# Mutating a minibinder against acylphosphatase

The target is acylphosphatase from Methanospirillum.

Target sequence: MNTNKKKIVIRGSKVHEVGYRVFLLNCALKAGLSGFSASNQISPEYTQIINVCIEGDNDSIKDFEKEIRENWLVKALVDEISTHPYNKRVINIQDFIQLLYIEILNRALHF

Starting binder sequence: MSEELRKFKAFMKVALKLIERLFGLDLDDDGVSVAEKFLSYSERFKKGENAEEIFEEMKEVIRETAEEFGISLKDLDF

Modelled complex:
Amino acid sequence: MNTNKKKIVIRGSKVHEVGYRVFLLNCALKAGLSGFSASNQISPEYTQIINVCIEGDNDSIKDFEKEIRENWLVKALVDEISTHPYNKRVINIQDFIQLLYIEILNRALHF
Amino acid sequence: MSEELRKFKAFMKVALKLIERLFGLDLDDDGVSVAEKFLSYSERFKKGENAEEIFEEMKEVIRETAEEFGISLKDLDF
């Protein structure tokens, strides 16, 4: 039961509202991560940030990083993807799926 | 849509903004804790537990967390 945690920071001029968090979730599921979250960071500057927290065994983390760095989200304008050691709690991936589902349903009610 | 479902979705919208704000402030552990609480409220609501009691608990968590970390309730649309 050896798991590691990483925080991955995605910065760019257009990384919000382009389907990136759903794309990242799919990559996390494909890689077999046990913990995953993706959170947009509100900035007063024109740099958009997604904070990605992951937890899993070393192979799953490596597969996730490879997938997100090799597969471009065409609508996004990414400037940088950086990876950092992480020692805080990571949301269970099934819990994050529920949170994202709730968010998507709430957005549908806006229209 | 029922009045209770509309209220529940409104409080969850505020909670999701609060969670996002906590992660943006590097308060990740608090963000995870709030997320777990609101998922629990969602499960209780789905089971048909007392909705008004759930809403009062949701309101209290939002107010207390926002106050503790200096987050504006207006910024959350609360």

Every structure and outcome here is a model's prediction, not an experimental result.

## The binder's helices and connecting loop

Design 1 is K13T+E20H+D28I+V32D. Binder K13 grazes target N106, E20 rests against target N40, D28 pairs with target K7 and contacts Y86 and K88, and V32 lies on target R89 and I91. Is the variant affinity-enhancing, affinity-reducing or neutral?

Prediction: Strongly affinity-reducing. No reliable complex emerges. Placing a charge against the target's nonpolar I91 may be costly, though no mutation is tested alone.

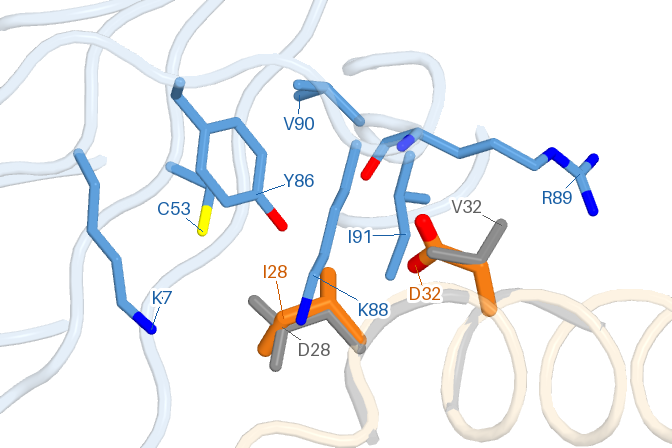
D28I and V32D on the parent's pose near target K7, Y86, R89 and I91, with old side chains gray, new ones orange and target residues blue. Only one of the repeated predictions is pictured each time, with dashes for its possible hydrogen bonds; only those that persist from model to model count as bonds in the text.

Design 2 is E20L+D26Y+D28M+V32W. Binder E20, D28 and V32 retain their starting contacts, while loop residue D26 forms a salt bridge with target K7 and a backbone hydrogen bond to K88. Does the set help or hurt binding?

Prediction: It hurts greatly. The model cannot place the binder with confidence. Removing both aspartates beside the target's lysines could contribute, as could tryptophan's bulk.

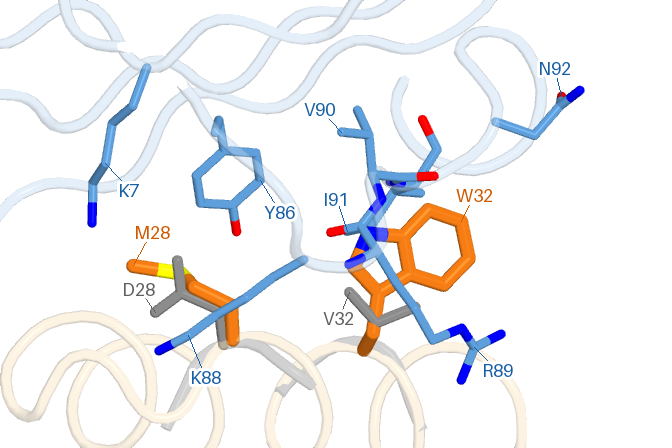
D28M and V32W on the parent's pose near target K7, K88, R89 and I91.

Design 3 is K9E+D26E+A35L+L39F. Binder K9 contacts target N106 and L109, D26 pairs with target K7, A35 meets target L99, and L39 nestles against target D95, Q98 and L99. What is this likely to do to binding?

Prediction: Likely diminish it sharply. The pose becomes uncertain. Larger side chains at binder positions 35 and 39 may crowd the target helix, but the other mutations could also be responsible.

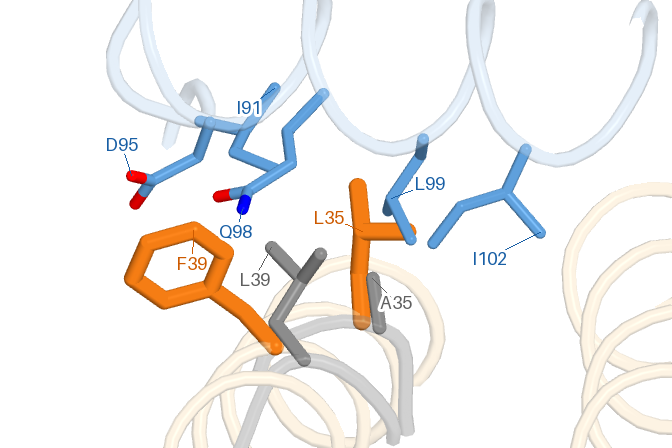
L39F and A35L near target I91, D95, Q98, L99 and I102.

Design 4 is K13S+R21Y+S33Q+A35W. Binder K13 brushes target N106, R21 has no lasting contact, S33 hydrogen-bonds to target R89, and A35 faces target L99. Is the binder improved?

Prediction: It appears not; binding worsens greatly. No dependable pose remains. One possibility is that a space suited to alanine cannot hold tryptophan.

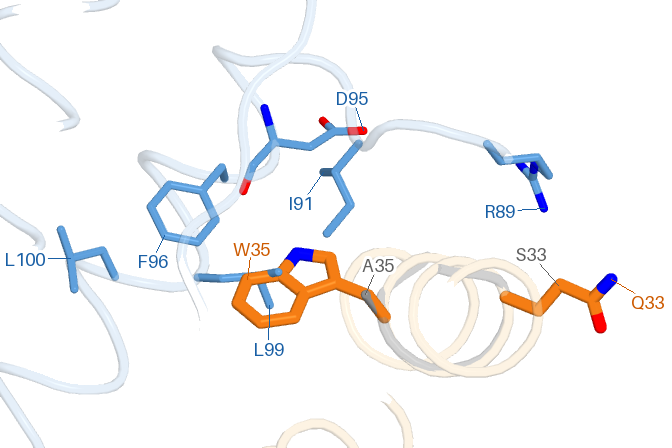
A35W and S33Q on the parent's pose near target R89, I91 and L99.

Design 5 is D26L alone, replacing the loop aspartate that engages target K7 and K88. Does it compromise binding relative to the parent sequence?

Prediction: Yes, it plainly compromises it. Leucine keeps the backbone hydrogen bond to target K88 but cannot form a salt bridge. The binder's D28 also loses target K7, its E20 loses N40, and its S33 loses R89. The negative charge probably positions the loop against this basic patch and steadies neighboring contacts.

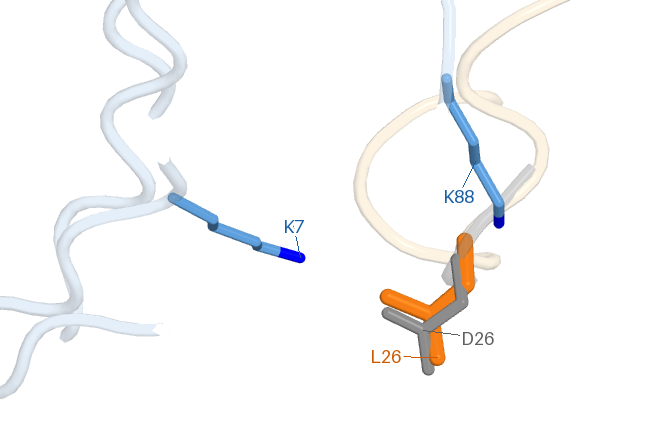
D26L beside target K7 and K88.

Design 6 is K9R+D28E+V32A+E36K. Binder K9 meets target N106 and L109, D28 engages target K7, Y86 and K88, V32 covers target R89 and I91, and E36 forms a salt bridge with that arginine. Is the binder rendered less effective?

Prediction: Yes, far less effective. Its placement is unresolved. E36K would turn attraction to target R89 into repulsion, and V32A removes nonpolar surface, although their effects cannot be separated.

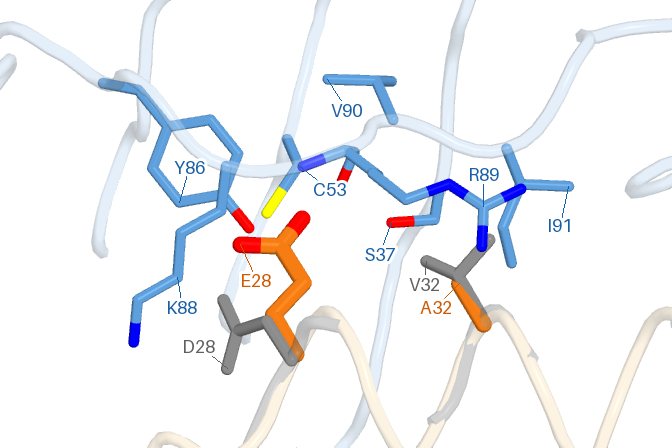
D28E and V32A on the parent's pose near target Y86, K88, R89 and I91.

## Around target N106 and R89

Design 7 is M1A+K9I+D29K+S42G. Binder M1 skims target L109, K9 contacts target N106 and L109, and S42 grazes target I102. Binder D29 lies against target K88 and R89, hydrogen-bonding to the latter's backbone. How would you classify its effect on affinity?

Prediction: Strongly affinity-reducing. The model finds no convincing arrangement. D29K is a plausible contributor, since it brings positive charge to an already positive loop.

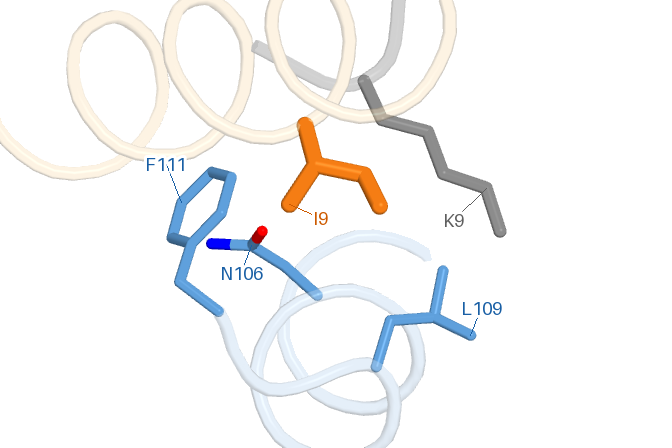
K9I near target N106, L109 and F111.

Design 8 is K9L+S33Y+E36Q+L39Y. Binder K9 sits by target N106 and L109, S33 and E36 both engage target R89, and L39 rests on target D95, Q98 and L99. Does this hurt or help binding?

Prediction: It hurts badly. No trustworthy pose is found. Glutamine cannot preserve the salt bridge, and the tyrosines may be too large, but the cause is not isolated.

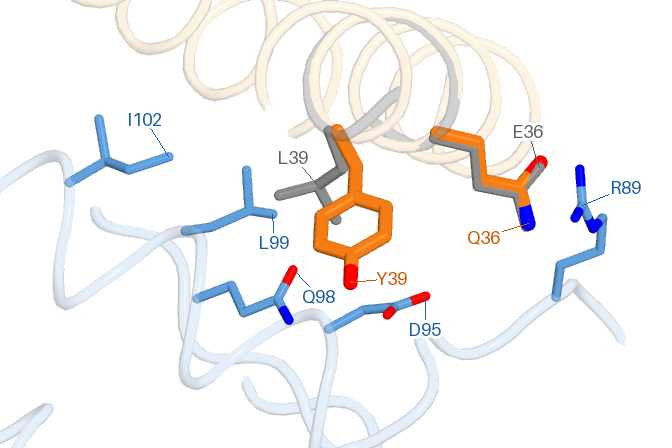
L39Y and E36Q on the parent's pose near target R89, D95, Q98 and L99.

Design 9 is K13N, changing a helix 1 lysine that only brushes target N106. What is its likely effect on binding?

Prediction: Likely enhance it, by a clear margin. Asparagine also touches target N106 only lightly, so the contacts do not explain the gain. A short, neutral amide may simply suit this polar neighbor better. K13N is carried into the parent sequence.

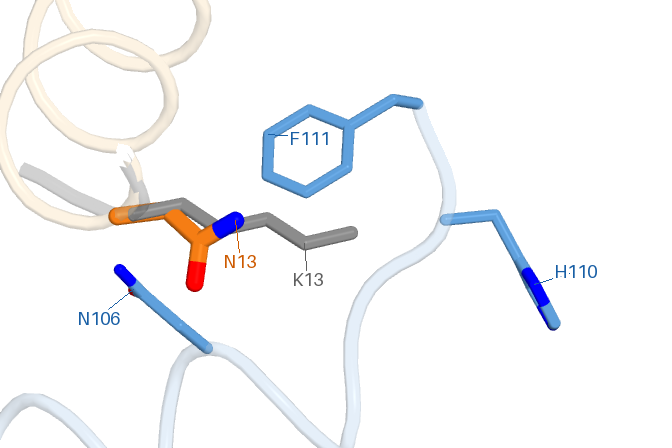
K13N near target N106, H110 and F111.

Design 10 is L16Y+E20H. On helix 1, binder L16 leans against target E103, and E20 against target N40. Do these mutations improve the binder?

Prediction: It appears not; binding worsens considerably. The complex is no longer reliably modelled. Two rings one helical turn apart may be hard to accommodate. E20H also appeared in design 1, but neither design isolates it.

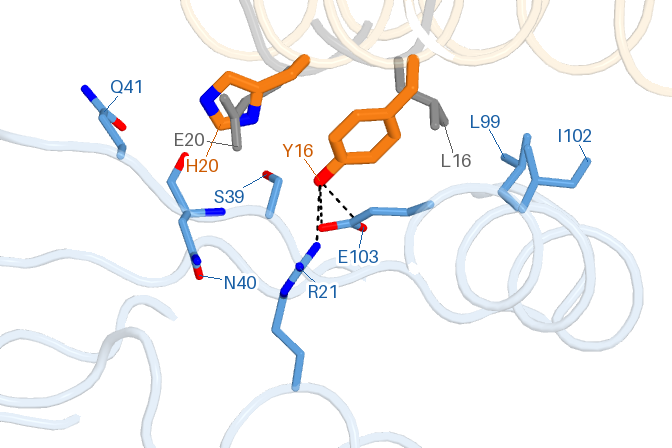
L16Y and E20H near target N40, L99, I102 and E103.

## The face of binder helix 2

Design 11 is D28G+S42H. Binder D28 forms a salt bridge with target K7, hydrogen-bonds to Y86 and rests against Y86 and K88. Binder S42 just reaches target I102. Does the pair compromise binding?

Prediction: No, it is a clear improvement. G28 merely skims target Y86, K88 and R89, while H42 settles against target I102. Binder D26 gains a salt bridge to target K88, and V32 gains contact with V90. Binder K9 loses its backbone hydrogen bond to target N106, F23 loses contact with I91, and D29 stops resting on R89.

Glycine may let the loop seat more closely while histidine covers a nonpolar patch, but neither earns the credit alone. Both join the parent sequence.

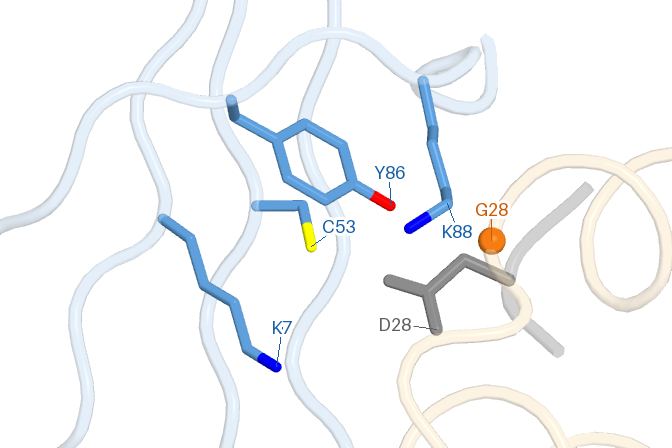
D28G near target K7, C53, Y86 and K88.

Design 12 is D29Q. Binder D29 rests on target K88 and hydrogen-bonds to the backbone of R89. Does the mutation make the binder less effective?

Prediction: Yes, much less effective. This single change leaves no credible pose. Glutamine can still hydrogen-bond, but it is longer and uncharged, suggesting that the site needs aspartate's short reach, its charge or both.

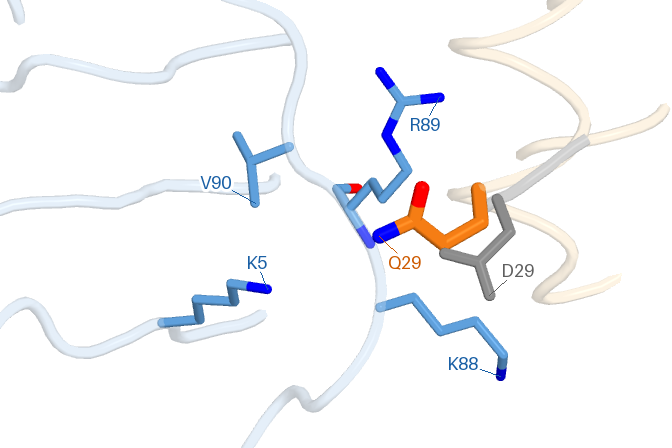
D29Q on the parent's pose near target K88, R89 and V90.

Design 13 is D29Y+V32I+S33L+L39I. Binder D29 holds target K88 and R89, V32 spans target R89, V90 and I91, S33 grazes target R89, and L39 meets target D95, Q98 and L99. Does it enhance affinity, reduce it or leave it unchanged?

Prediction: It reduces affinity greatly. The binder's position is again uncertain. Given design 12, losing D29 could be enough, so little can be inferred about the other mutations.

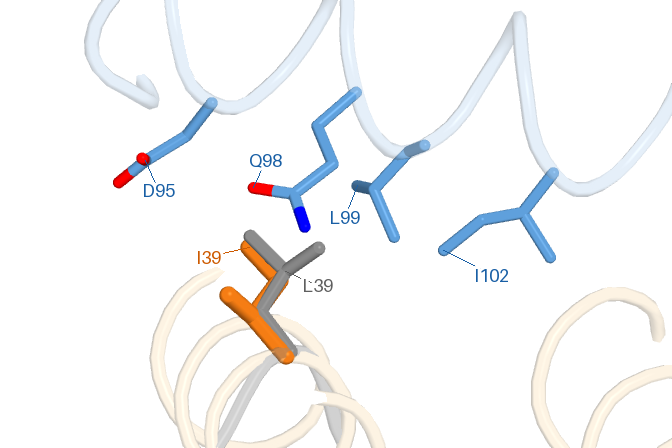
L39I on the parent's pose near target D95, Q98, L99 and I102.

## Along the target's C-terminal helix and nearby strand

Design 14 is K9Q+L16P+H42Y+E43Q. Binder K9, L16 and H42 rest against target N106, E103 and I102, respectively, and E43 hydrogen-bonds to target Q98. Does the set help or hurt binding?

Prediction: It hurts substantially. Y42 and Q43 preserve their predecessors' contacts, but Q9 only brushes target N106, L109 and H110, and P16 makes no stable contact. Binder N13 no longer rests on target N106, and D29 shifts from K88 toward R89. Proline is the likeliest cause, since it interrupts a helix's backbone hydrogen bonds.

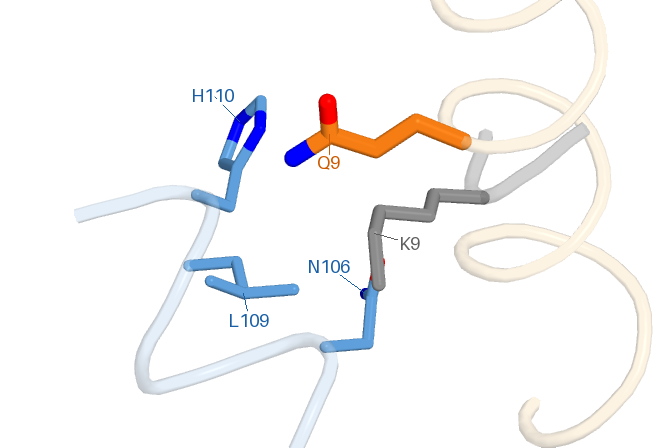
K9Q near target N106, L109 and H110.

Design 15 is K9L alone, replacing the lysine that lies against target N106. What is it likely to do to binding?

Prediction: Likely nothing. L9 makes a backbone hydrogen bond to target N106. Binder M1, L16 and E20 gain interactions with target L109, L99 and the N40 backbone, respectively. Binder N13 loses a hydrogen bond to target N106, and F23 loses S39. These changes may cancel, and lysine's charge seems dispensable. The parent sequence keeps K9.

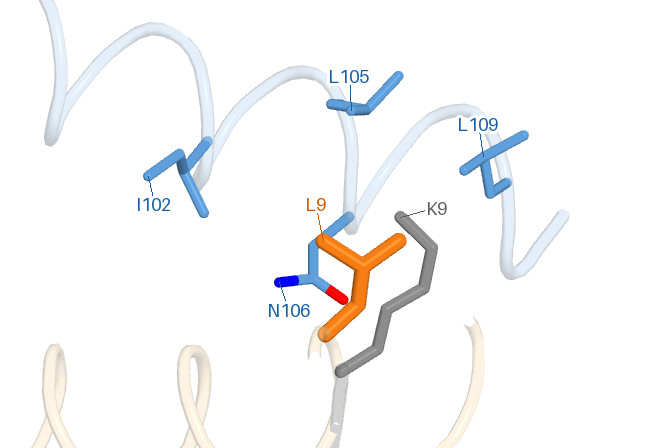
K9L near target I102, L105, N106 and L109.

Design 16 is K9A+A15G+F23Y+A35G. Binder K9 rests on target N106, A15 has no regular contact, F23 lies on target S39, and A35 lightly touches target I91 and L99. Is the binder improved?

Prediction: It appears so, and clearly. Binder A9 and M1 now meet target F111, while N13 no longer leans on target N106. Y23 stays against target S39, G35 grazes target L99, and G15 remains out of contact. Smaller side chains may allow a closer fit, and tyrosine's hydroxyl may suit the polar strand, though the individual contributions are unknown. All four enter the parent sequence.

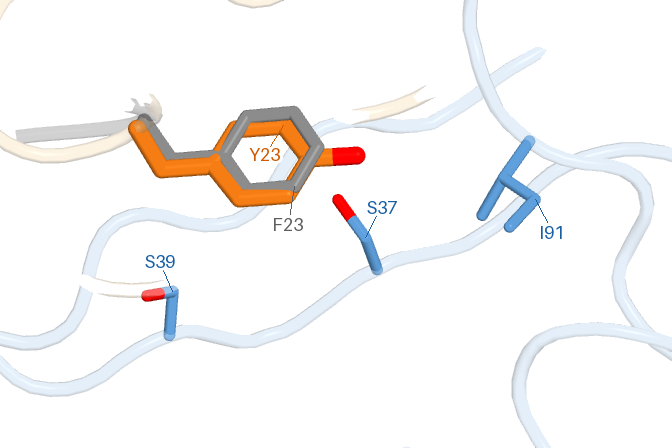
F23Y near target S37, S39 and I91.

Design 17 is L5Q+G24K+D26N+L39Y. Binder L5 skims target F111, G24 makes a backbone hydrogen bond to target Q41, D26 bridges target K7 and K88, and L39 contacts target D95, Q98 and L99. Is binding compromised relative to the parent sequence?

Prediction: Yes, severely. The binder adopts a different pose. N26 has no persistent contact, K24 approaches the like-charged target K75, Q5 brushes target Q94, and Y39 lies against target Q98, I102 and L105. Losing the loop's charge may help displace the binder, consistent with design 5.

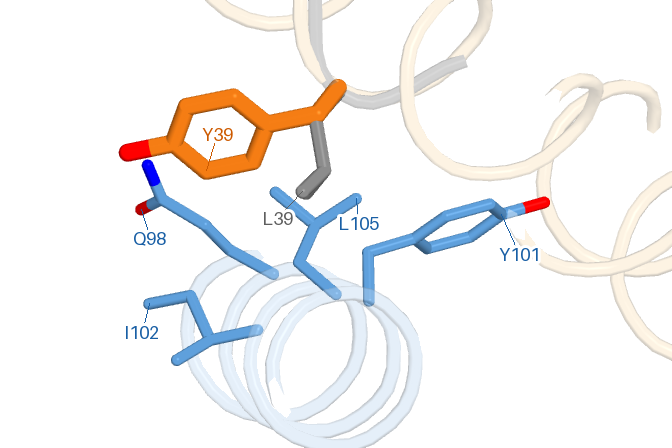
L39Y near target Q98, Y101, I102 and L105, with the old binder laid onto the new pose.

Design 18 is L16Y+Y23N. Binder L16 lies against target L99 and E103, and Y23 against target S39. Is the binder rendered less effective?

Prediction: Yes, plainly less effective. Y16 hydrogen-bonds to the backbone of target L99 and E103 and contacts both, along with I102. N23 hydrogen-bonds to target S39, and binder D29 regains contact with target R89. These added contacts do not explain the decline. Burying polar groups or losing the ring at position 23 may outweigh them.

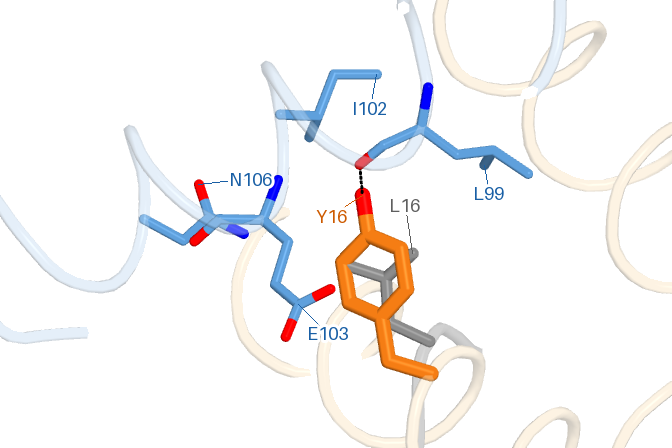
L16Y near target L99, I102, E103 and N106.

Design 19 is E43D, shortening a helix 2 glutamate that only grazes target Q98. Is it affinity-enhancing, affinity-reducing or neutral?

Prediction: Neutral. D43 makes no lasting target contact, suggesting that this peripheral interaction contributes little. The parent sequence keeps E43.

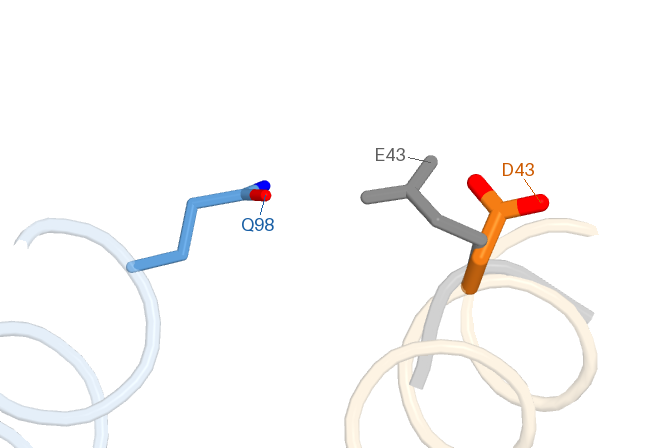
E43D beside target Q98.

## What the target favors

The best sequence is design 16, carrying K9A+K13N+A15G+F23Y+D28G+A35G+S42H. Its interface is confidently modelled, and it is predicted to bind far better than the starting binder.

Final sequence: MSEELRKFAAFMNVGLKLIERLYGLDLGDDGVSVGEKFLSYHERFKKGENAEEIFEEMKEVIRETAEEFGISLKDLDF

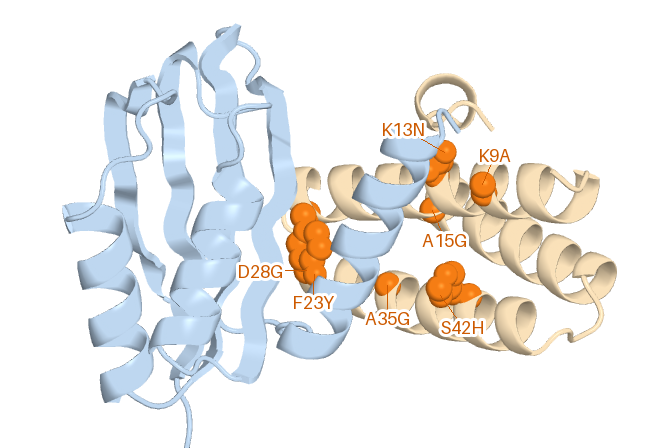
The final complex, with the target pale blue, the binder pale orange and side chains that differ from the start as orange spheres.

The predictions most clearly favor aspartates at binder positions 26 and 29, each supported by a single mutation. D26 pairs with target K7 and K88, and D29 reaches the backbone of target R89. Binder E36 also pairs with that arginine, despite lying near the like-charged target D95, although its value is never tested alone.

Elsewhere, the favored design uses moderately sized nonpolar side chains: binder V32 against target R89, V90 and I91, L39 against target D95, Q98 and L99, and L16 against target L99 and E103. Binder M12 and H42 cover target I102, while M1 and A9 meet target F111. Asparagine is preferred to lysine at binder position 13, where it ends up hydrogen-bonded to target N106. Binder E20, the aromatic Y23 and the backbone of G24 line target N40, S39 and Q41, respectively.

Glycine at binder positions 28 and 35 appears in improved designs, though only alongside other mutations, and positions 9 and 43 allow some variation. The predictions argue against neutralizing D26 or D29. More tentatively, they disfavor positive charge facing the target's basic patch, bulky side chains at binder positions 32, 35 and 39, and proline within helix 1.